The target was a response regulator receiver domain-containing protein from Chitinophaga. Receiver domains typically act as switches controlled by phosphorylation of an aspartate. The binder was a nanobody, a single antibody domain whose three variable loops, CDR1 to CDR3, usually do most of the gripping. Residues of both proteins were numbered sequentially along the chains shown here.

Target sequence: MKKKILIVEDEFIVAEDIQLTLQRAGYEVTDIAISVPAAIQSINDRLPELVLLDIFLQGPESGLELGKELDSRAIPFIYLTANNNPQIQAAARRTNPKAFMAKPFRDKDLLANVQRALLAP

Starting nanobody: QVQLVESGGGLVQAGGSLRLSCAASGSSFIFKIMGWYRQAPGKQRDFLAVIHIDGSTEYADSVKGRFTISRDNAKNTAYLQMNSLKVEDTAVYYCAAYGSSYGGKLYWGQGTQVTVSS

Structure prediction before any mutation:
């Protein structure tokens, strides 16, 4: 079965590009969620094997809040970020993401990080 | 240095049509995805449609069948044909463009006003 990935991103054109890139590479995208409540509901409906999560989803705290929840559920995730603020990155690192990916990112870098994250320790 | 410039907005009667254009300038590459959004006063910016460089499209349910997105890759330009316009379509319409195979950055236009009068 294809590996299942959830995209959590409130900019739909960006989320659609990520979805297309993942689908072409043979992954299943379970949903595109634009908020923390929608992401949690989507996870409860279909457990993904990896979450791609924008830190600045409706503000920086909400992205970090979801990261903490994913960590507590032992769900692997990668942060997507347009900002290199050291304090935010330090807080995000404490939630144990598999990776940070700076926006903008190349398709090949996205796929490499996804592959590594799914292979686990 | 990359700029997206929307044109074609204006005042139109309900039931009428408008065609919006979004021309990219200052870009040395053709965008992977171009799209249209709109924002009515006091509301969130709503997704309308995207078109990929290969011509494939996606639409929001609210505009499916009435709006058609297209693009001219040689001109790095996207178009939105809006038919059967309703008063609810009144908004500022924004062009967005994203991505290249070497990296993606999200660009926004400054918006064009569309006003649909009853």
């Amino acid at each position: 079965m294809k590996k299942k990935i959830l995209i959590v991103e409130d900019e739909f054109i960006v989320a659609e590009d990520i979805q297309l890139t993942l689908q072409r590479a043979g992954y299943e995208v379970t949903d595109i969620a634009i908020s923390v409540p929608a992401a949690i509901q989507s996870i409860n409906d279909r457990l993904p094997e990896l979450v791609l999560l924008d830190i600045f989803l409706q503000g920086p705290e909400s992205g970090l809040e979801l990261g903490k929840e994913l960590d507590s559920r032992a769900i692997p995730f990668i942060y997507l970020t347009a900002n290199n603020n050291p304090q935010i990155q330090a807080a995000a690192r404490r939630t144990n993401p598999k990776a940070f990916m700076a926006k903008p990112f190349r398709d090949k870098d996205l796929l490499a990080n996804v592959q590594r994250a799914l292979l686990a320790p | 240095q990359v700029q997206l410039v929307e044109s074609g907005g204006g005042l139109v009667q309900a039931g009428g049509s408008l065609r919006l254009s979004c021309a990219a300038s200052g870009s040395s590459f053709i965008f992977k995805i171009m799209g249209w959004y709109r924002q009515a006063p006091g509301k969130q910016r709503d997704f309308l449609a995207v078109i990929h460089i290969d011509g494939s499209t996606e639409y929001a349910d609210s505009v499916k069948g009435r709006f058609t997105i297209s693009r001219d890759n040689a001109k790095n330009t996207a178009y939105l044909q809006m038919n059967s316009l309703k008063v609810e379509d009144t908004a500022v319409y924004y062009c967005a463009a994203y991505g290249s195979s070497y990296g993606g950055k999200l660009y926004w236009g400054q918006g064009t006003q569309v006003t649909v009068s009853s």

Everything said below about structure or binding was computed, and nothing was measured in a laboratory.

In its modelled pose, the starting nanobody sat on a target helix, with further contacts at the loop residue Glu11 and at Asp107. From CDR1, the binder's Lys32 lay against the target's Asp17, formed salt bridges with Asp17 and Asp107, and hydrogen-bonded to Thr21. Beside it, Ile33 rested on the target's Ile13. From CDR2, Val50 also met Ile13, His52 covered Leu20, and Asp54 formed a salt bridge with Arg24.

CDR3 supplied Tyr98, which lay across the target's Ile13, Val14 and Asp17, and Leu106, which touched Glu11 and Ile13. Two framework residues helped: Tyr37 hydrogen-bonded to the backbone of Ile13, and Phe47 sat against Phe12. The site was therefore a greasy patch bordered by acidic residues. This design was the first template.

## Trial 1: Gly35Met, Asp54Tyr

Trial 1 combined Gly35Met in CDR1 with Asp54Tyr in CDR2. The pair came out behind the template in the prediction, so the template stayed. Gly35 had made only slight contact with the target's Ile13, while Asp54 had held a salt bridge to Arg24. Tyrosine carries no negative charge to keep that bridge, which may have contributed. The variant's pose was too uncertain to read new contacts, and the two mutations were not separated.

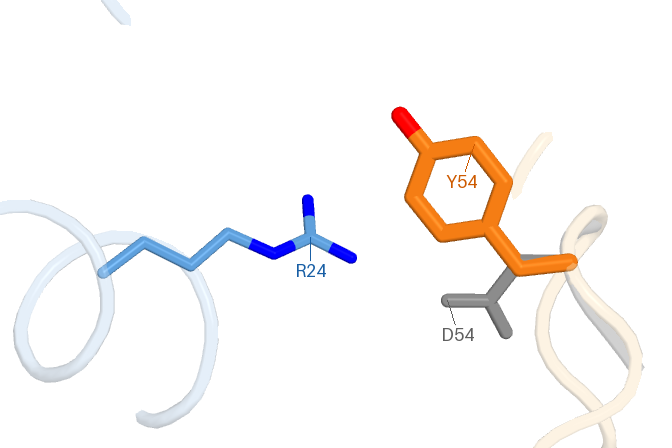
Close-up of Asp54Tyr laid onto the earlier design's pose, with the old side chain in gray, the new one in orange and the target's Arg24 in blue. Each close-up shows one of several predicted models, with close polar atoms joined by dashes; some don't hold up in repeat predictions, and the text doesn't count them.

## Trial 2: Lys32Ser

Trial 2 replaced the CDR1 lysine with serine, Lys32Ser. Predicted affinity stayed about level, and the template was kept. That was surprising on paper, because Lys32 had formed salt bridges with the target's Asp17 and Asp107 and a hydrogen bond to Thr21, and the small, uncharged serine could not replace those bridges. The model gave no dependable placement for Ser32, so the contacts did not explain why the loss cost so little.

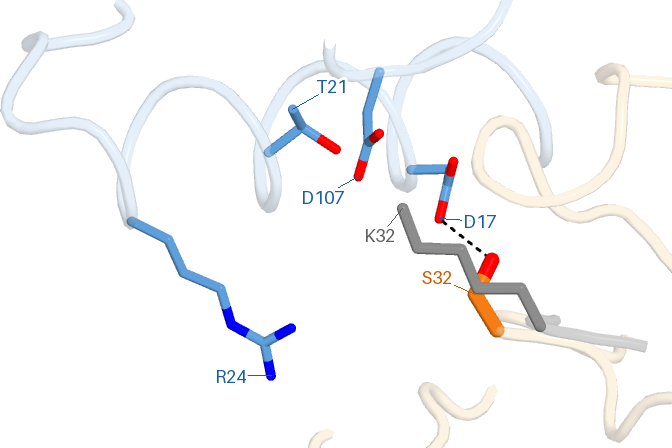
Close-up of Lys32Ser, with the target's Asp17, Thr21, Arg24 and Asp107.

## Trial 3: Ile33Tyr, Ala97Ile

Trial 3 joined Ile33Tyr in CDR1 to Ala97Ile in CDR3. Together they were predicted to impair binding, and the template did not change. Both original residues faced the target's Ile13: Ile33 lay firmly against it, and Ala97 only grazed it. Neither replacement could be placed reliably, so the contacts left the result unexplained. Nor could the trial show which mutation was responsible.

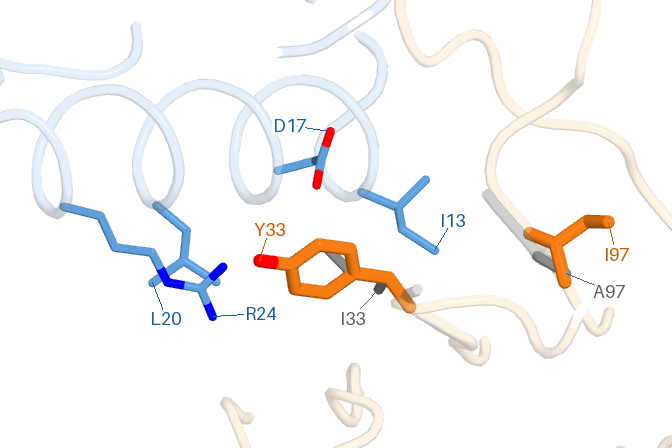
Close-up of Ile33Tyr and Ala97Ile laid onto the earlier design's pose, with the target's Ile13, Asp17, Leu20 and Arg24.

## Trial 4: Glu58Gln

Trial 4 made one change in CDR2, Glu58Gln. It came out ahead in the prediction and became the new template. Glu58 had made only marginal contact with the target's Glu16, whereas Gln58 settled against it. Two negative charges repel each other, so removing the binder's charge while keeping a polar side chain of similar size probably eased the approach.

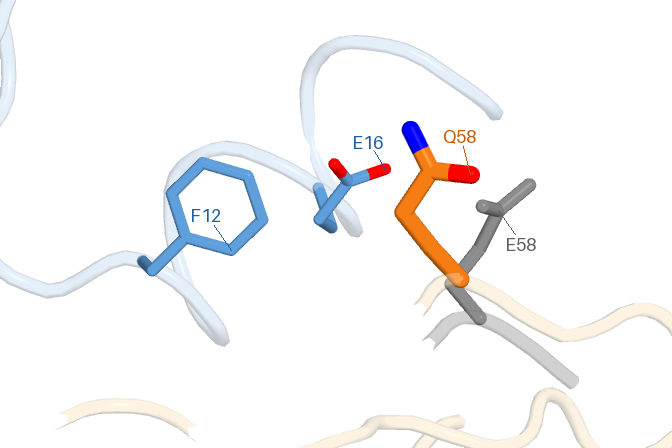
Close-up of Glu58Gln, with the target's Phe12 and Glu16.

## Trial 5: His52Tyr

Trial 5 tested His52Tyr, also in CDR2. Predicted affinity fell, and the template from Trial 4 was retained. His52 had covered the target's Leu20 and hydrogen-bonded to Arg24. Tyrosine is also aromatic but larger, and it may not have fitted the same space. That remained a tentative reading, since the new side chain had no trustworthy pose.

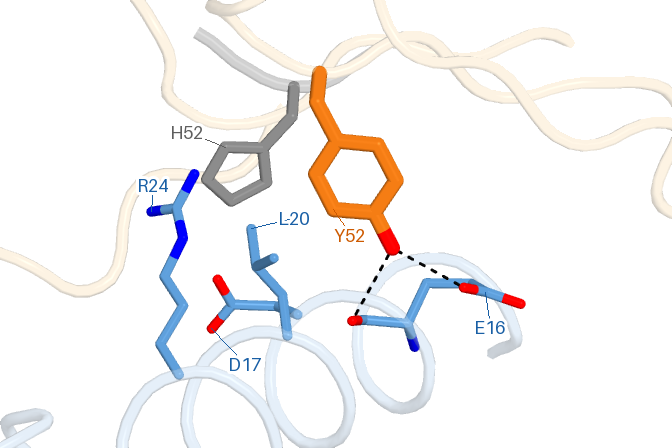
Close-up of His52Tyr, with the target's Glu16, Asp17, Leu20 and Arg24.

## Trial 6: Ser101Pro

Trial 6 placed proline in CDR3 through Ser101Pro. The prediction showed essentially no change, so the template stood. In this template Ser101 had only brushed the target's Arg106, and Pro101 did the same. With so little contact before or after, a neutral result was unsurprising.

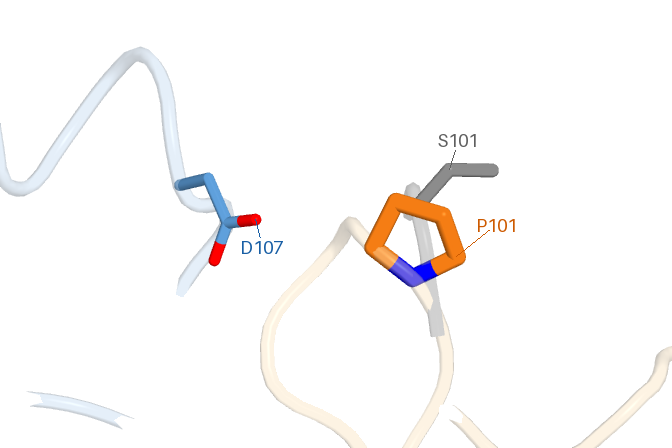
Close-up of Ser101Pro, with the target's Asp107.

## Trial 7: Lys32Glu, Ile33Val, Tyr102Arg, Lys105Ala

Trial 7 carried four mutations: Lys32Glu and Ile33Val in CDR1, and Tyr102Arg and Lys105Ala in CDR3. The set came out far behind in the prediction, and the template was unchanged. Lys32 had paired with the target's Asp17 and Asp107, and Ile33 had rested on Ile13, Glu16 and Asp17. Tyr102 and Lys105 had touched only the fringes of Arg106 and Pro104.

Glutamate at position 32 would have put a negative charge near two target aspartates, a likely source of repulsion. Even so, the new interface was not reliably modelled, and the combined loss could not be divided among the four.

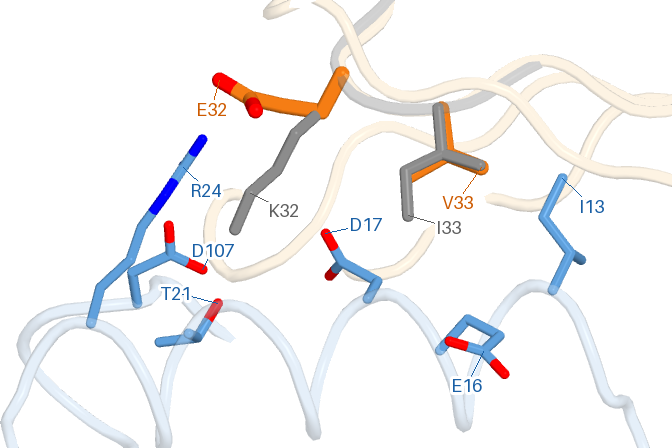
Close-up of Lys32Glu and Ile33Val laid onto the earlier design's pose, with the target's Ile13, Glu16, Asp17, Thr21, Arg24 and Asp107.

## Trial 8: Gly35Pro

Trial 8 returned to the end of CDR1 with Gly35Pro alone. It was predicted to impair binding severely, and the template was kept. Gly35 had contributed only a light touch on the target's Ile13, so lost contact was a poor explanation for so large a drop. Glycine has no side chain, and the added bulk of proline may have disturbed the surrounding fit. No reliable pose was available to confirm this.

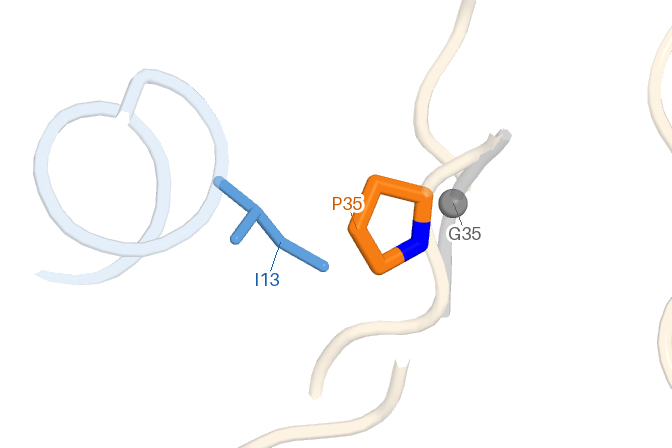
Close-up of Gly35Pro laid onto the earlier design's pose, with the target's Ile13.

## Trial 9: Tyr102Arg

Trial 9 tested Tyr102Arg in CDR3 by itself. Predicted affinity held about steady, and the template remained in place. Tyr102 had met the edge of the target's Arg106, and Arg102 made a similarly slight contact. Elsewhere, the binder's Ile33 lost its contact with Asp17. Arginine facing arginine is not an attractive charge pairing, but the contact was probably too weak to matter much.

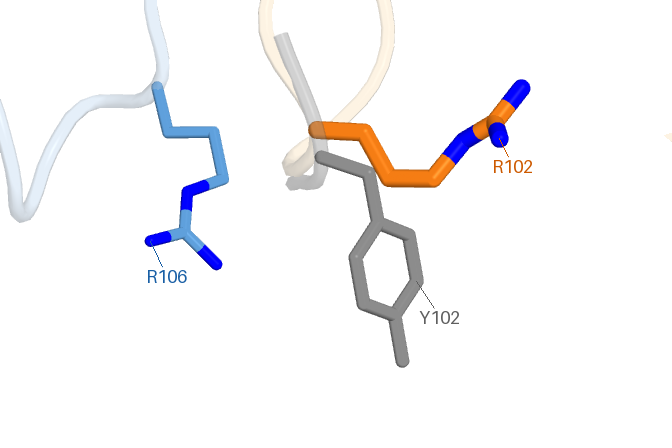
Close-up of Tyr102Arg, with the target's Arg106.

## Trial 10: Val50Ser, Gln58Arg, Ser100Gly, Gly103Glu

Trial 10 combined Val50Ser and Gln58Arg in CDR2 with Ser100Gly and Gly103Glu in CDR3. Predicted affinity rose by a large margin, and this design became the template. Val50 had rested on the target's Ile13 and Glu16; Ser50 instead hydrogen-bonded to Glu16. Position 58 moved its contact from Glu16 to Phe12 and gained a hydrogen bond to Gln19. Gly100 lightly met Asp17, while Glu103 kept only a slight touch on Pro104.

CDR3 also gained hydrogen bonds through Ser101: its backbone bonded to Asp17 and to the backbone of Phe105, and its side chain bonded to Phe105's backbone. Lys32 lost its bond to Thr21. The added polar contacts probably helped, but no single mutation could be credited.

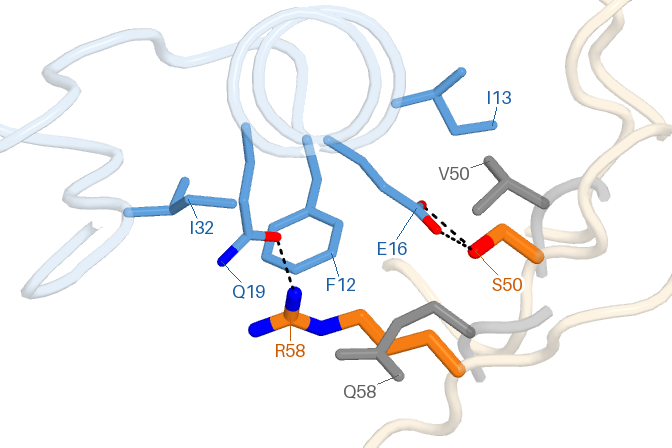
Close-up of Gln58Arg and Val50Ser, with the target's Phe12, Ile13, Glu16, Gln19 and Ile32.

## Trial 11: Lys32Arg, Asp54Asn, Gly100His, Tyr102Gly

Trial 11 brought together Lys32Arg in CDR1, Asp54Asn in CDR2, and Gly100His and Tyr102Gly in CDR3. The set came out behind in the prediction, leaving the Trial 10 design as template. Arg32 retained the positive charge and formed salt bridges with the target's Asp17 and Asp107. Asn54 and His100 found no lasting contact.

Tyr102 had shared a backbone hydrogen bond with Phe105 and lain against Arg106, but Gly102 made only light contacts there. Ser101 lost its hydrogen bonds to Asp17 and Phe105, although Leu106 gained contact with Val14. The weakened CDR3 contacts may have outweighed the preserved charge at position 32.

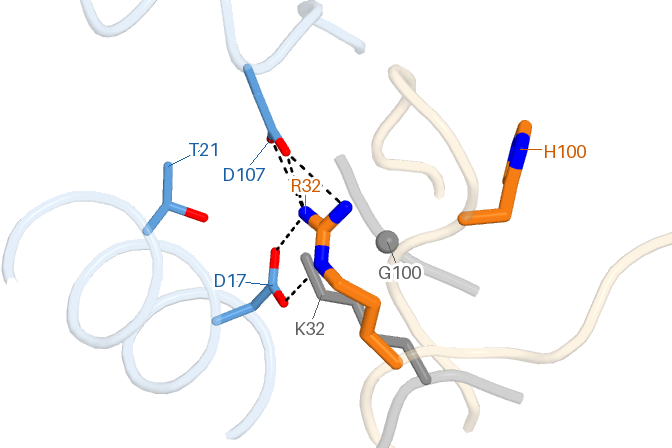
Close-up of Lys32Arg and Gly100His, with the target's Asp17, Thr21 and Asp107.

## Trial 12: Gly35Asn, Tyr98Glu

Trial 12 paired Gly35Asn in CDR1 with Tyr98Glu in CDR3. Predicted affinity fell sharply, and the template was not replaced. Tyr98 had spread across the target's Ile13, Val14 and Asp17. Glutamate lacks the aromatic ring and would add a negative charge near Asp17, so it was probably a poor match. Gly35 had only skimmed Ile13. The replacement pose was unclear, and the mutations' effects remained tied together.

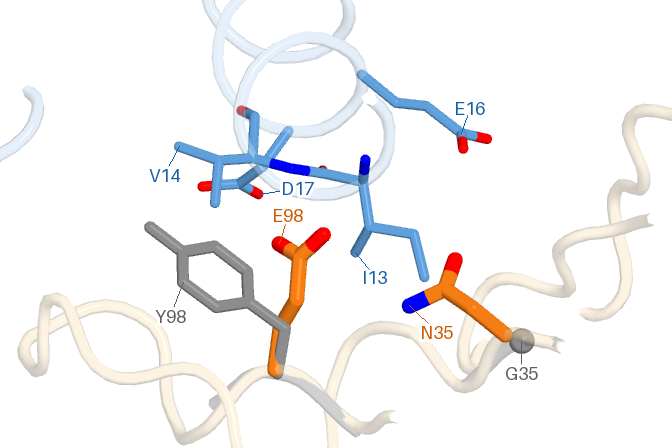
Close-up of Tyr98Glu and Gly35Asn laid onto the earlier design's pose, with the target's Ile13, Val14, Glu16 and Asp17.

## Trial 13: Ile33Leu, His52Arg, Gly99Asp, Ser101Ile

Trial 13 changed all three loops through Ile33Leu, His52Arg, Gly99Asp and Ser101Ile. The combination was predicted to impair binding greatly, and the template stayed. Leu33 kept contact with the target's Ile13 and Asp17 but lost Glu16. Arg52 had a weaker hold on Leu20 than His52, and position 99 had no lasting contact either way.

Ser101 had hydrogen-bonded to Asp17, Phe105 and Asp107 and rested on Phe105; Ile101 kept none of this. Its greasy side chain could not replace serine's polar one, a likely part of the loss. Arg58 did gain a salt bridge with Glu16, but that did not rescue the set.

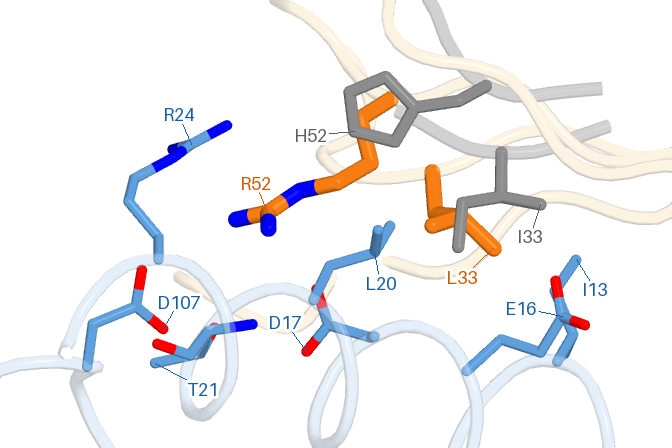
Close-up of Ile33Leu and His52Arg, with the target's Ile13, Glu16, Asp17, Leu20, Thr21, Arg24 and Asp107.

## Trial 14: Ser50Gly, Leu106Tyr

Trial 14 combined Ser50Gly in CDR2 with Leu106Tyr in CDR3. The pair came out far behind in the prediction, so the Trial 10 design continued as template. Ser50 had hydrogen-bonded to the target's Glu16, and glycine has no side chain with which to do so. Leu106 had rested on Glu11, where tyrosine would be bulkier and more polar. The missing hydrogen bond may have contributed, but the modelled interface was unreliable and the two effects were inseparable.

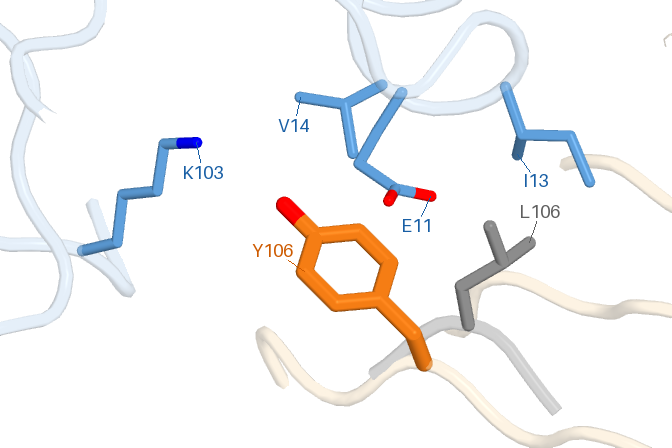
Close-up of Leu106Tyr, with the target's Glu11, Ile13, Val14 and Lys103.

## Trial 15: Phe29Ser, Arg58Gln

Trial 15 joined Phe29Ser in CDR1 to Arg58Gln in CDR2. Together they were predicted to improve binding, and the result became the template. Position 29 made no lasting target contact before or after. At position 58, glutamine kept the contact with the target's Phe12 but lost arginine's hydrogen bond to Gln19. These contacts did not account for the gain, and the mutations were not tested apart.

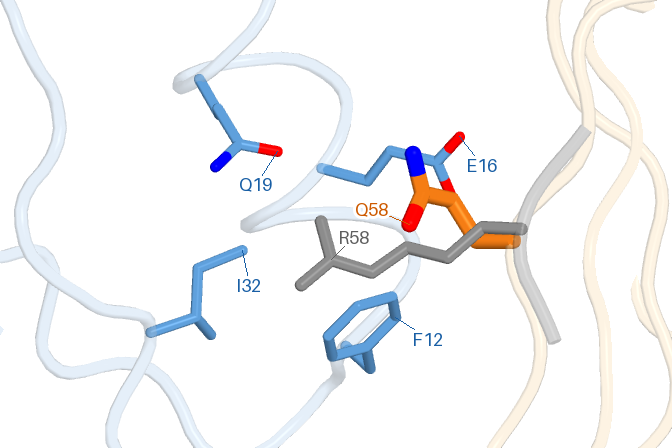
Close-up of Arg58Gln, with the target's Phe12, Glu16, Gln19 and Ile32.

## Trial 16: Ser50Leu, Gly100Asn, Glu103Gln, Leu106Ile

Trial 16 placed Ser50Leu in CDR2 alongside Gly100Asn, Glu103Gln and Leu106Ile in CDR3. Predicted affinity dropped by a wide margin, and the Trial 15 template was kept. Ser50 had hydrogen-bonded to the target's Glu16, which leucine's nonpolar side chain could not do. Leu106 had covered Glu11 and Ile13, while Gly100 and Glu103 had made only faint contacts with Asp17 and Pro104. Losing the polar contact at position 50 was a plausible cause, though not an isolated one, and the new contacts could not be read with confidence.

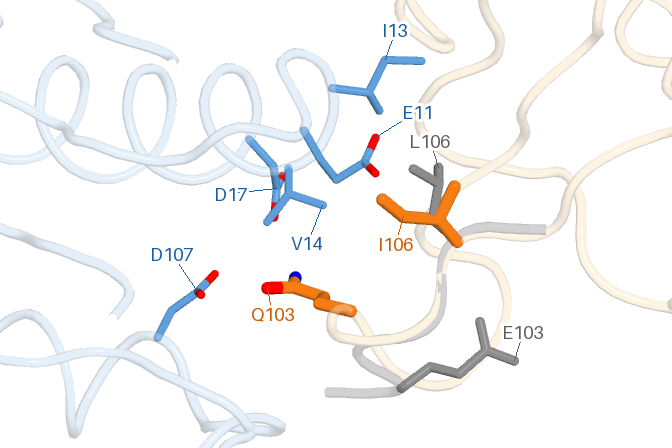
Close-up of Glu103Gln and Leu106Ile laid onto the earlier design's pose, with the target's Glu11, Ile13, Val14, Asp17 and Asp107.

## Trial 17: Ile33Val

Trial 17 made the single CDR1 change Ile33Val. It was predicted to weaken binding greatly, and the template was unchanged. Ile33 had reached the target's Ile13, Glu16 and Asp17; the smaller valine kept the first and last but lost Glu16. Lys32 gained a salt bridge with Asp107, yet the prediction still fell. Reduced coverage from the smaller side chain was the likeliest reason, although the lost contact looked modest beside so large an effect.

## Trial 18: Ile30Thr, Ile33Tyr, Tyr102Val, Leu106Val

Trial 18 combined Ile30Thr and Ile33Tyr in CDR1 with Tyr102Val and Leu106Val in CDR3. The set came out ahead in the prediction and became the template. Tyr33 kept isoleucine's contacts with the target's Ile13, Glu16 and Asp17 and added a hydrogen bond to Asp17. Val102 gave up the contact with Arg106 but shared a backbone hydrogen bond with Phe105.

Val106 touched Val14 only lightly, losing leucine's contacts with Glu11 and Ile13, and position 30 stayed without lasting contact. Tyrosine's combination of aromatic surface and polar group probably helped, but the gain belonged to the set. Ile33Tyr had fallen behind in Trial 3 beside Ala97Ile, so its value may have depended on its surroundings.

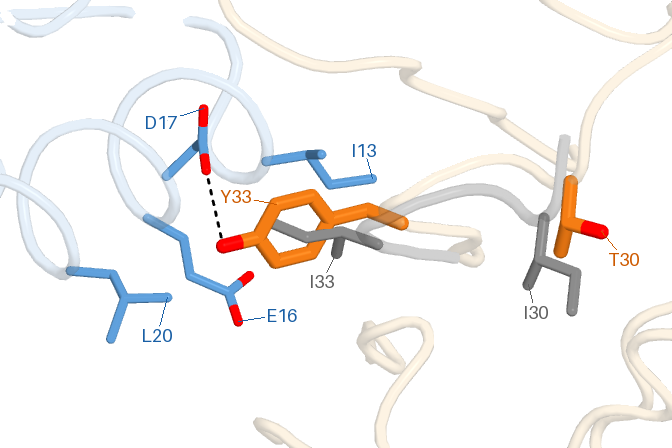
Close-up of Ile33Tyr and Ile30Thr, with the target's Ile13, Glu16, Asp17 and Leu20.

## Trial 19: Lys32Ala, Gln58Asn, Ser101Tyr, Val106Asp

Trial 19 combined Lys32Ala in CDR1, Gln58Asn in CDR2, and Ser101Tyr and Val106Asp in CDR3. It came out far behind in the prediction, and the Trial 18 design remained the template. Lys32 had formed a salt bridge with the target's Asp17, Gln58 had rested on Glu16, and Ser101 had held Phe105 and Asp107 through hydrogen bonds. Val106 had made slight contact with Val14.

Alanine removed the positive charge facing Asp17, which may have hurt, but no mutation was isolated and the resulting pose was not dependable.

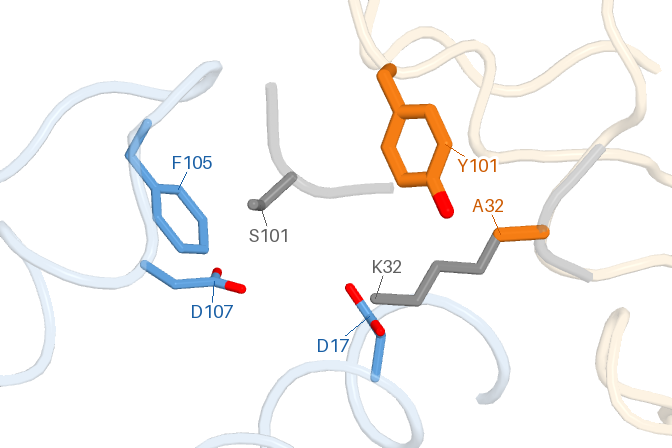
Close-up of Ser101Tyr and Lys32Ala laid onto the earlier design's pose, with the target's Asp17, Phe105 and Asp107.

## The final design

The Trial 18 design was the overall best, predicted to bind far better than the starting nanobody. It differed from the start by Phe29Ser, Ile30Thr, Ile33Tyr, Val50Ser, Glu58Gln, Ser100Gly, Tyr102Val, Gly103Glu and Leu106Val.

Final nanobody: QVQLVESGGGLVQAGGSLRLSCAASGSSSTFKYMGWYRQAPGKQRDFLASIHIDGSTQYADSVKGRFTISRDNAKNTAYLQMNSLKVEDTAVYYCAAYGGSVEGKVYWGQGTQVTVSS

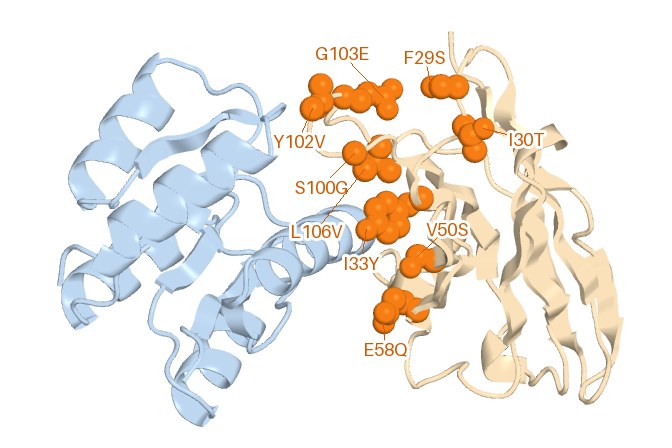
The whole final complex, with the target in pale blue, the binder in pale orange and the side chains that differ from the start as orange spheres.

## What this target wants from a binder

The predictions favor a binder that covers the greasy helix surface around the target's Phe12, Ile13 and Val14 while answering the polar and acidic groups at its edge. In the final model, the binder's Tyr33 and Tyr98 did much of this work, helped by framework residues Tyr37 and Phe47, which were never varied. At position 33, a large side chain is favored: valine alone was predicted to be much worse, while tyrosine succeeded only within the Trial 18 set. Keeping an aromatic residue at position 98 is sensible, though its one replacement, glutamate, was tested beside another mutation.

Near the target's Glu16, the predictions favor small or medium polar side chains without negative charge. Glu58Gln gave the clearest evidence, since it improved the prediction alone. Serine at position 50 fits the same pattern, although every change there came in a combination. His52 is also worth keeping, as tyrosine alone fell behind.

In CDR3, Ser101 is a good polar anchor for Phe105 and Asp107 in the final pose. Proline was neutral there in an earlier template, before those bonds appeared, and later replacements failed only in groups. Val102 supports the same edge through its backbone. Position 106 is less settled: valine came with a gain, but its contact was slight.

Lys32 suits Asp17 by charge, but serine's neutral result means that the salt bridge should not be treated as essential. The predictions advise against filling Gly35, since proline alone was very damaging and the methionine and asparagine sets also fell behind. They also counsel caution with acidic side chains facing Glu16 or Asp17. That caution is local: Glu103, near Pro104, was part of the best design.